Reading a nanobody against SdhE, one replacement at a time

The target is the FAD assembly factor SdhE from Alphaproteobacteria, shown here as a sequence that may be one domain of it: MDDLAIRRKRLLYQSRHRGTQEGDLVLGGFASAHLDRLDGEELDQFEALVGQTDADLMDWISGRATVPDGLGGKVFDLLVKFKNILIEH

The binder is a nanobody, numbered sequentially along the chain, and it starts as: EVQLVESGGGLVQTGDSLRLSCAASGSTSGINIMAWFRQAPGKQRELVARVSSDGDTAYADFAKVRFTISRDTAKQTVYLQMSSLRPEDTAVYYCAVIQLNEAYWGQGTQVTVSS

This is the structural model for those sequences.
């Protein structure tokens, strides 16, 4: 298994095991749908988000707080759109 | 485009079991997630359970003990086995499939649990 495949498997596991219902739903679902299509730079962006607390992530993706500059970008935008599918459809 | 057909709803009594089915057809390649949602009268639609193409499952807290989601990938069909049903489970149950950031919804099937 190459380094990228190992990285994707680890991130998938981390996304599915958040310890909160909202985290498991949103990050786990996003990873299940998108992770295989993210390139190395996008994986860097996703990994940075996965490393944050669920409380912070939910505040940012809901718009209750502004996402820090280092965490914003394409992957964050995709995550917000994915959350909207689960809630606002 | 994906079409979804739910079946298996009905009127049952408290404590009964019921199995919902949802078959996907059309452009079904690339379906990553199949899911069940429910919507009780006057409430927001809520996720019940989801299953990914590799078999990973996640459940809402109210469903963890009493409900089981499963998937037949060859048939592109998702099931929801519901046991120990309670009146508060009364809702329209919707099947959904998610491809990346696109969601497709079934028409819903009514489940009514009488006391």
């Amino acid at each position: 298994m190459d380094d990228l495949a190992i990285r994707r498997k680890r991130l998938l596991y981390q996304s599915r095991h958040r310890g909160t219902q909202e985290g498991d739903l949103v990050l786990g679902g996003f990873a299940s749908a998108h992770l295989d299509r993210l390139d190395g730079e996008e994986l860097d962006q996703f990994e940075a988000l996965v490393g944050q607390t669920d409380a912070d992530l939910m505040d940012w993706i809901s718009g209750r707080a502004t996402v820090p500059d280092g965490l914003g970008g394409k992957v964050f935008d995709l995550l917000v759109k994915f959350k909207n599918i689960l809630i606002e459809h | 485009e994906v079409q979804l057909v739910e079946s298996g709803g009905g009127l049952v009594q408290t404590g009964d079991s019921l199995r919902l089915s949802c078959a996907a057809s059309g452009s079904t390649s690339g379906i990553n997630i199949m899911a069940w949602f429910r919507q009780a009268p006057g409430k927001q639609r809520e996720l019940v359970a989801r299953v990914s193409s590799d078999g990973d499952t996640a459940y809402a807290d109210f469903a963890k003990v009493r409900f089981t989601i499963s998937r037949d990938t060859a048939k592109q069909t998702v099931y929801l086995q519901m046991s120990s049903l309670r009146p508060e489970d009364t809702a329209v149950y919707y099947c959904a499939v998610i491809q990346l950031n696109e969601a497709y919804w079934g028409q819903g099937t009514q489940v009514t649990v009488s006391s």

Everything below, structures and binding outcomes alike, is computed from models and not measured.

Round 1 makes the replacements R50N/L100Q. Carrying them, the binder is predicted to form a far weaker interaction with the target than the template does, so the template stays. In the template, R50 in CDR2 uses its side chain to hydrogen-bond the backbone of the target's D24 and also lies against G29, while L100 in CDR3 rests on R37. The model can't place either new side chain with confidence. Asparagine is much shorter than arginine, which may cost it that reach.

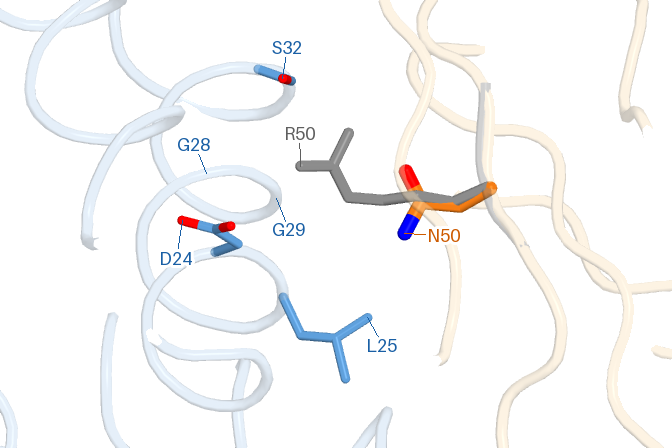
R50N beside target residues D24, L25, G28, G29 and S32, laid onto the earlier design's pose, with the old side chain gray, the new one orange and the target blue. These views use one predicted model apiece and draw its polar contacts as dashes; the description keeps to bonds found in a majority of the models.

Round 2 tries I33V/I98Y/L100Y. If the binder is given these, it will likely bind the target worse, and the template is kept. I33 in CDR1 sits against the target's G29 and F82, I98 in CDR3 against F82 and I85, and L100 against R37. None of the three new contacts can be read reliably. One possible reason is that tyrosine is too bulky where I98 fitted.

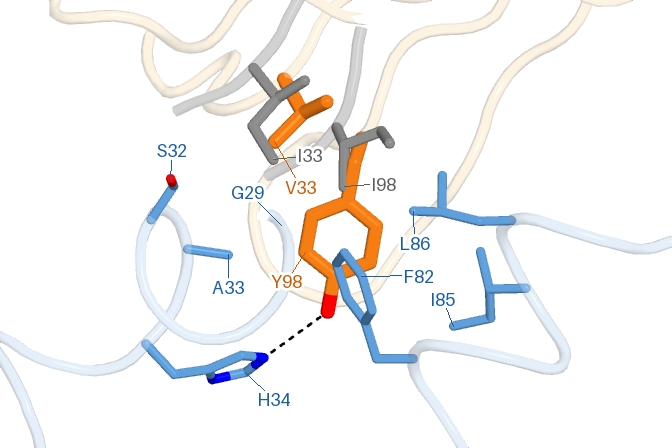
I98Y and I33V near target residues G29, S32, A33, H34, F82, I85 and L86.

Round 3 combines R50E/S52V/L100A. The predicted outcome for engagement of the target is a heavy loss, and the template is unchanged. S52 in CDR2 hydrogen-bonds the target's R16, next to R50's contacts with D24 and G29. The new side chains have no dependable placement. Valine has no polar group to offer R16, which probably hurts, though three edits share this result.

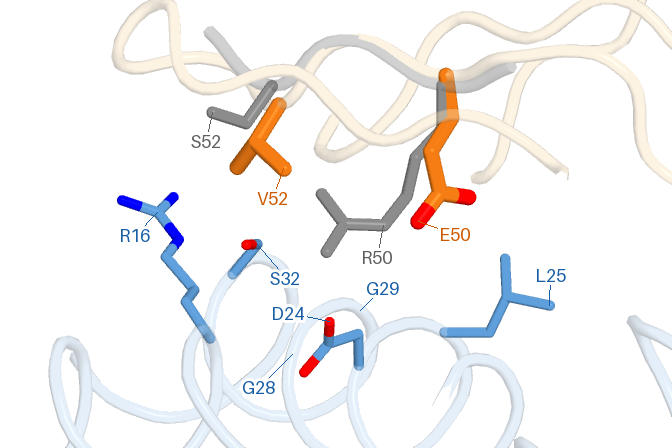
R50E and S52V near target residues R16, D24, L25, G28, G29 and S32, laid onto the earlier design's pose.

Round 4 pairs I98F with N101M. Target engagement is predicted to be much reduced relative to the template, which carries on. I98 packs against the target's F82 and I85, and its CDR3 neighbor N101 both hydrogen-bonds and touches H34. What replaces those contacts is unclear. As with tyrosine earlier, phenylalanine may simply be larger than the space at 98 allows.

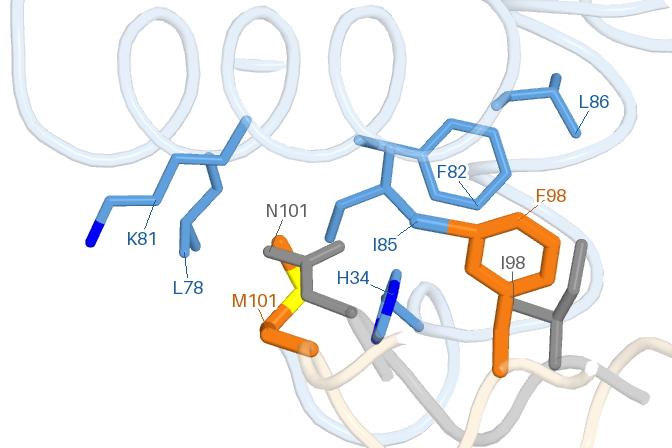
N101M and I98F near target residues H34, L78, K81, F82, I85 and L86.

Round 5 introduces S52T/L100G/N101D. With them the binder is modelled as holding the target less strongly than the template, which remains in place. The positions at stake are S52 with its hydrogen bond to R16, L100 against R37, and N101 on H34. The model gives no trustworthy view of the new contacts. Glycine has no side chain to pack with, a likely handicap at 100.

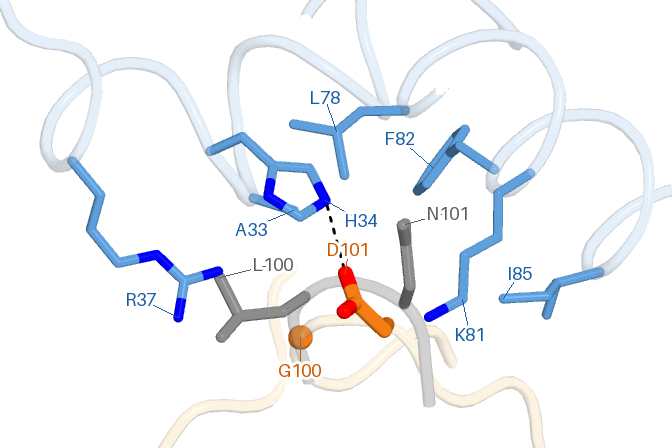
N101D and L100G near target residues A33, H34, R37, L78, K81, F82 and I85.

Round 6 moves to the end of CDR3 with E102V/A103V. Given this pair, the binder will likely bind the target far worse, and the template stands. E102 has no steady contact with the target, so the contacts don't explain any effect there. A103 rests on the target's I85, and valine, being larger than alanine, may crowd that spot. The modelled contacts of both valines are uncertain.

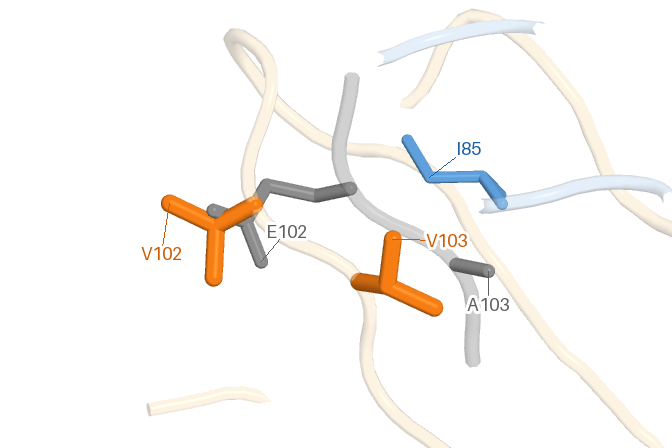
A103V and E102V near target residue I85.

Round 7 keeps S52T/L100G but leaves N101 alone. The outcome is again a predicted loss, and the template holds. This is a useful comparison with round 5: the pair is enough to weaken predicted binding without N101D. It doesn't say which of the two matters more. Threonine keeps serine's hydroxyl but adds bulk beside R16, which might disturb the hydrogen bond; its actual placement is unresolved.

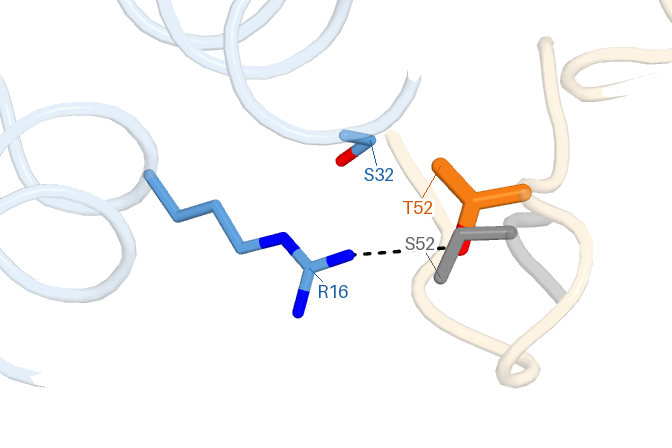
S52T near target residues R16 and S32.

Round 8 replaces two CDR2 residues, R50L/S52D. Predicted engagement falls far below that of the template, which is retained. Neither new side chain settles into a position the model trusts. Leucine can't make the hydrogen bond that R50's side chain gives to the backbone of D24, a plausible cost. Aspartate at 52 brings a negative charge near the positive R16, yet that attraction doesn't rescue the pair.

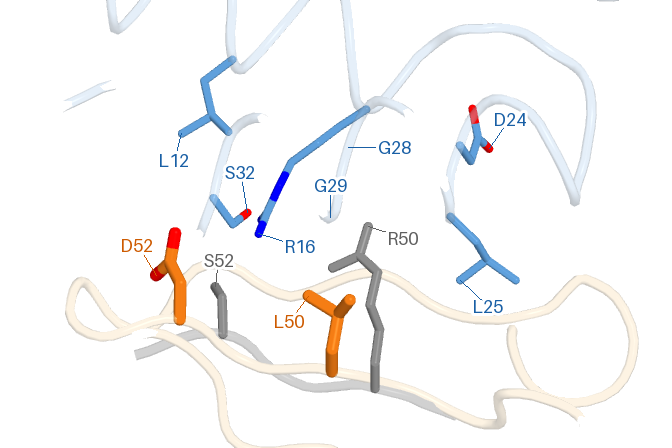
R50L and S52D near target residues L12, R16, D24, L25, G28, G29 and S32.

Round 9 tests I33L/D54L. The modelled interaction with the target is much weaker than the template's, so nothing carries forward. D54 in CDR2 forms a salt bridge with the target's R16, and I33 packs on G29 and F82. Leucine at 54 has no charge to pair with R16, which likely contributes. The new contacts are too uncertain to describe.

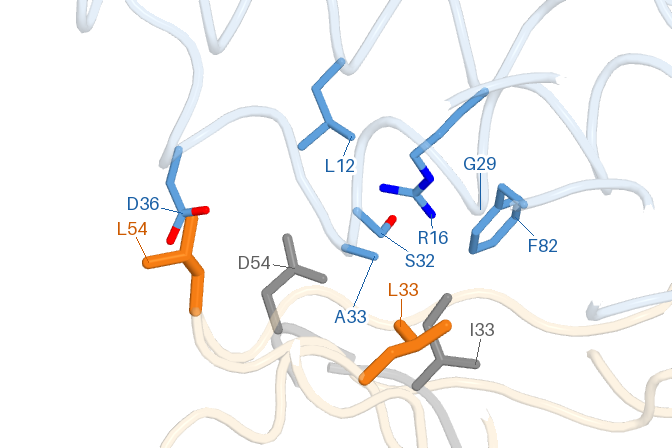
I33L and D54L near target residues L12, R16, G29, S32, A33, D36 and F82.

Round 10 brings in N32Y/N101P. If the binder is given both, it will likely bind the target far better, and this design becomes the new template. N32 in CDR1 had packed on the target's A33; Y32 instead shares a backbone-to-backbone hydrogen bond with S32. N101 gives up its contacts with H34, and P101's backbone hydrogen-bonds K81. Nearby, I31 now packs on S32 and D36 and bonds D36 through its backbone, while I33 loses G29 and D61 loses a backbone bond to Q21. The gain may come from this wider resettling of the loops, and can't be assigned to either edit.

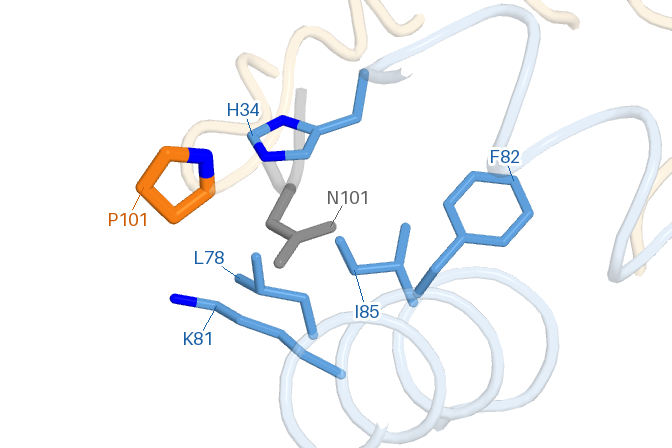
N101P near target residues H34, L78, K81, F82 and I85.

Round 11 applies S52K/D56E to the new template. The predicted outcome is a large loss, and the template stays. S52 hydrogen-bonds R16, and D56, also in CDR2, packs on it and forms a salt bridge with it. Lysine puts a second positive charge close to R16, which should be unfavorable. Glutamate keeps the negative charge but is longer; the model can't settle where either goes.

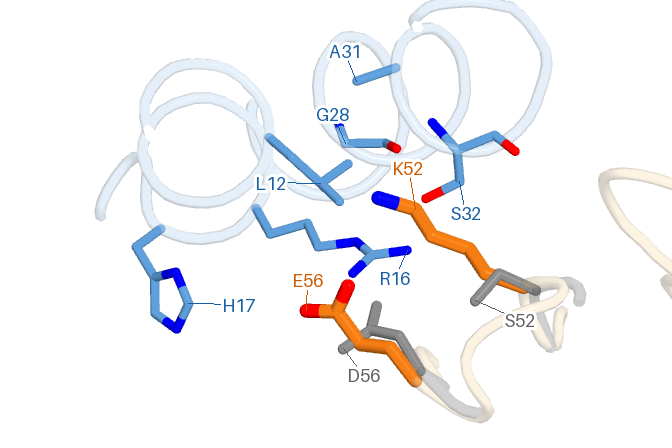
S52K and D56E near target residues L12, R16, H17, G28, A31 and S32, laid onto the earlier design's pose.

Round 12 makes S52E/D56Y/L100E. Engagement is predicted to be much poorer than the template's, which is kept. In this template L100 packs on the target's F30, H34 and F82, and its backbone hydrogen-bonds H34. A charged glutamate is a poor match for the greasy faces of F30 and F82, a probable part of the loss. No new contact is clear.

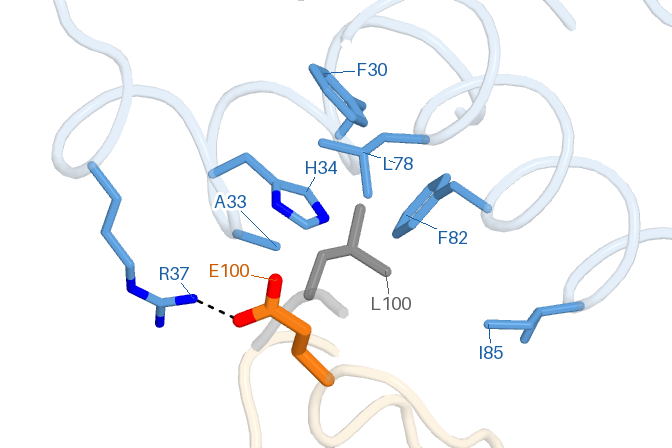
L100E near target residues F30, A33, H34, R37, L78, F82 and I85.

Round 13 tries Y59L/I98F. Carrying them, the binder is expected to interact far more weakly with the target than the template does, so the template remains. Y59, at the end of CDR2, only grazes Q21 and L25, whereas I98 packs on F82. Phenylalanine's extra size at 98 is again a reasonable suspect, though the model leaves its position open.

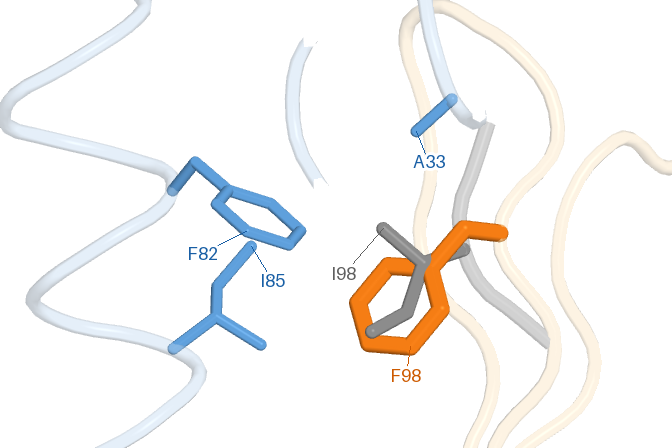
I98F near target residues A33, F82 and I85, laid onto the earlier design's pose.

Round 14 changes I31T/L100V/P101D. Given these, the binder will likely bind the target better, and it becomes the new template. T31 trades I31's contacts with S32 and D36 for a side-chain hydrogen bond to the backbone of A33. V100 packs on F30, A33, H34 and L78, and D101 packs on K81. R50 and A58 also gain contact with L25, while hydrogen bonds from Y32, R45 and Q99 disappear. Valine's compact, greasy side chain plausibly suits the patch around F30 and L78, but the three edits aren't separated.

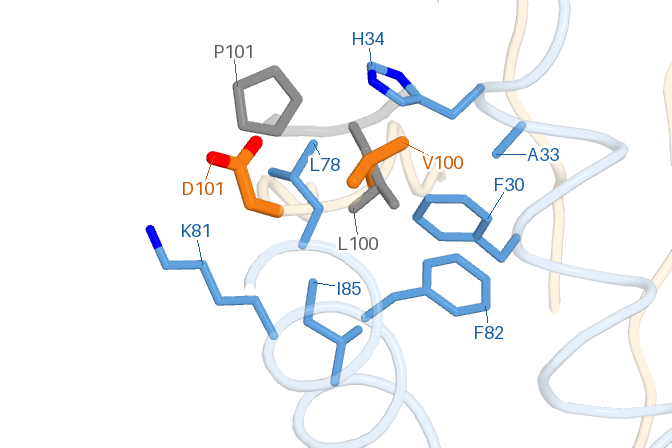
L100V and P101D near target residues F30, A33, H34, L78, K81, F82 and I85.

Round 15 introduces S52Y/Y59F/E102D. The outcome for target engagement is a predicted large loss, and the template is unchanged. Y52 packs on R16 but no longer hydrogen-bonds it, F59 has no steady contact, and D102 touches I85 as faintly as E102 did. The whole pose shifts: S29 and T31 lose their hydrogen bonds to R37 and A33, although Y32 gains packing on S32 and A33. Tyrosine's bulk at 52 may be what pushes the binder out of place.

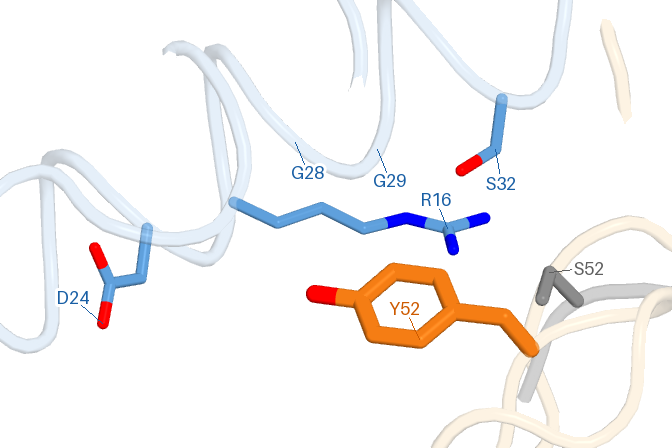
S52Y near target residues R16, D24, G28, G29 and S32.

Round 16 makes T31I/V100G/A103M. Predicted engagement drops far below the template's, which stays. T31's hydrogen bond to the backbone of A33, V100's packing around F30 and L78, and A103's contact with I85 are all put at risk, and the replacements have no reliable placement. Glycine leaves nothing at 100 to fill that greasy patch, a likely weakness.

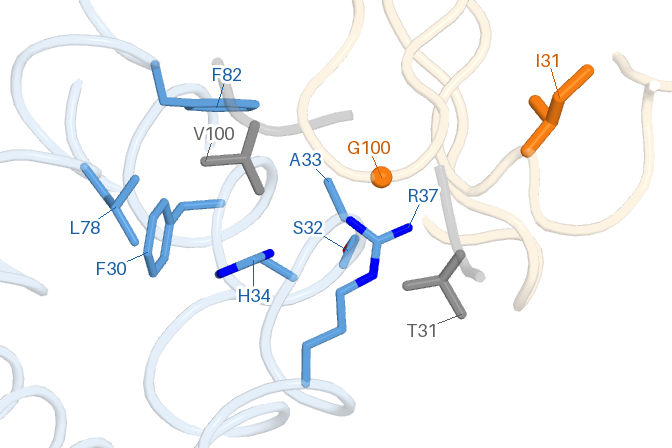
V100G and T31I near target residues F30, S32, A33, H34, R37, L78 and F82, laid onto the earlier design's pose.

The best design overall is the one from round 14, which differs from the start by I31T/N32Y/L100V/N101D and is predicted to bind far better, with moderate confidence in its modelled interface: EVQLVESGGGLVQTGDSLRLSCAASGSTSGTYIMAWFRQAPGKQRELVARVSSDGDTAYADFAKVRFTISRDTAKQTVYLQMSSLRPEDTAVYYCAVIQVDEAYWGQGTQVTVSS

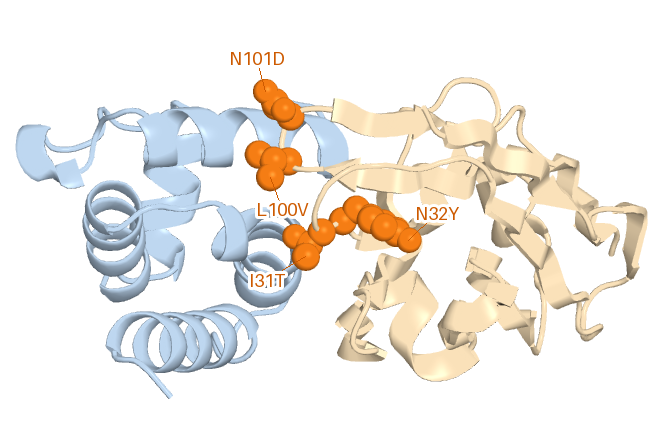
The whole complex, with the target pale blue, the binder pale orange and the side chains that differ from the start as orange spheres.

What does this target want from a binder? The predictions favor a polar, negatively charged CDR2 facing R16: D54 and D56 for salt bridges, and a small serine at 52 for a hydrogen bond. Every substitute tried at 52, whether larger, greasy or charged, came with a loss, though always alongside other edits. R50 should stay a long arginine that can reach the backbone near D24; asparagine, glutamate and leucine all appeared in losing combinations.

Around F82 and I85, the predictions favor isoleucine at 33 and 98 and a small alanine at 103. Avoid aromatic rings at 98 and bulkier side chains at 103. Position 100 calls for a mid-sized greasy residue, leucine or better perhaps valine, since glycine, alanine, glutamine, glutamate and tyrosine all featured in losses. Position 101, near K81, depends on context: aspartate sat in one losing set and in the best design. Threonine at 31 and tyrosine at 32 belong to the winning combination, but their separate worth remains untested.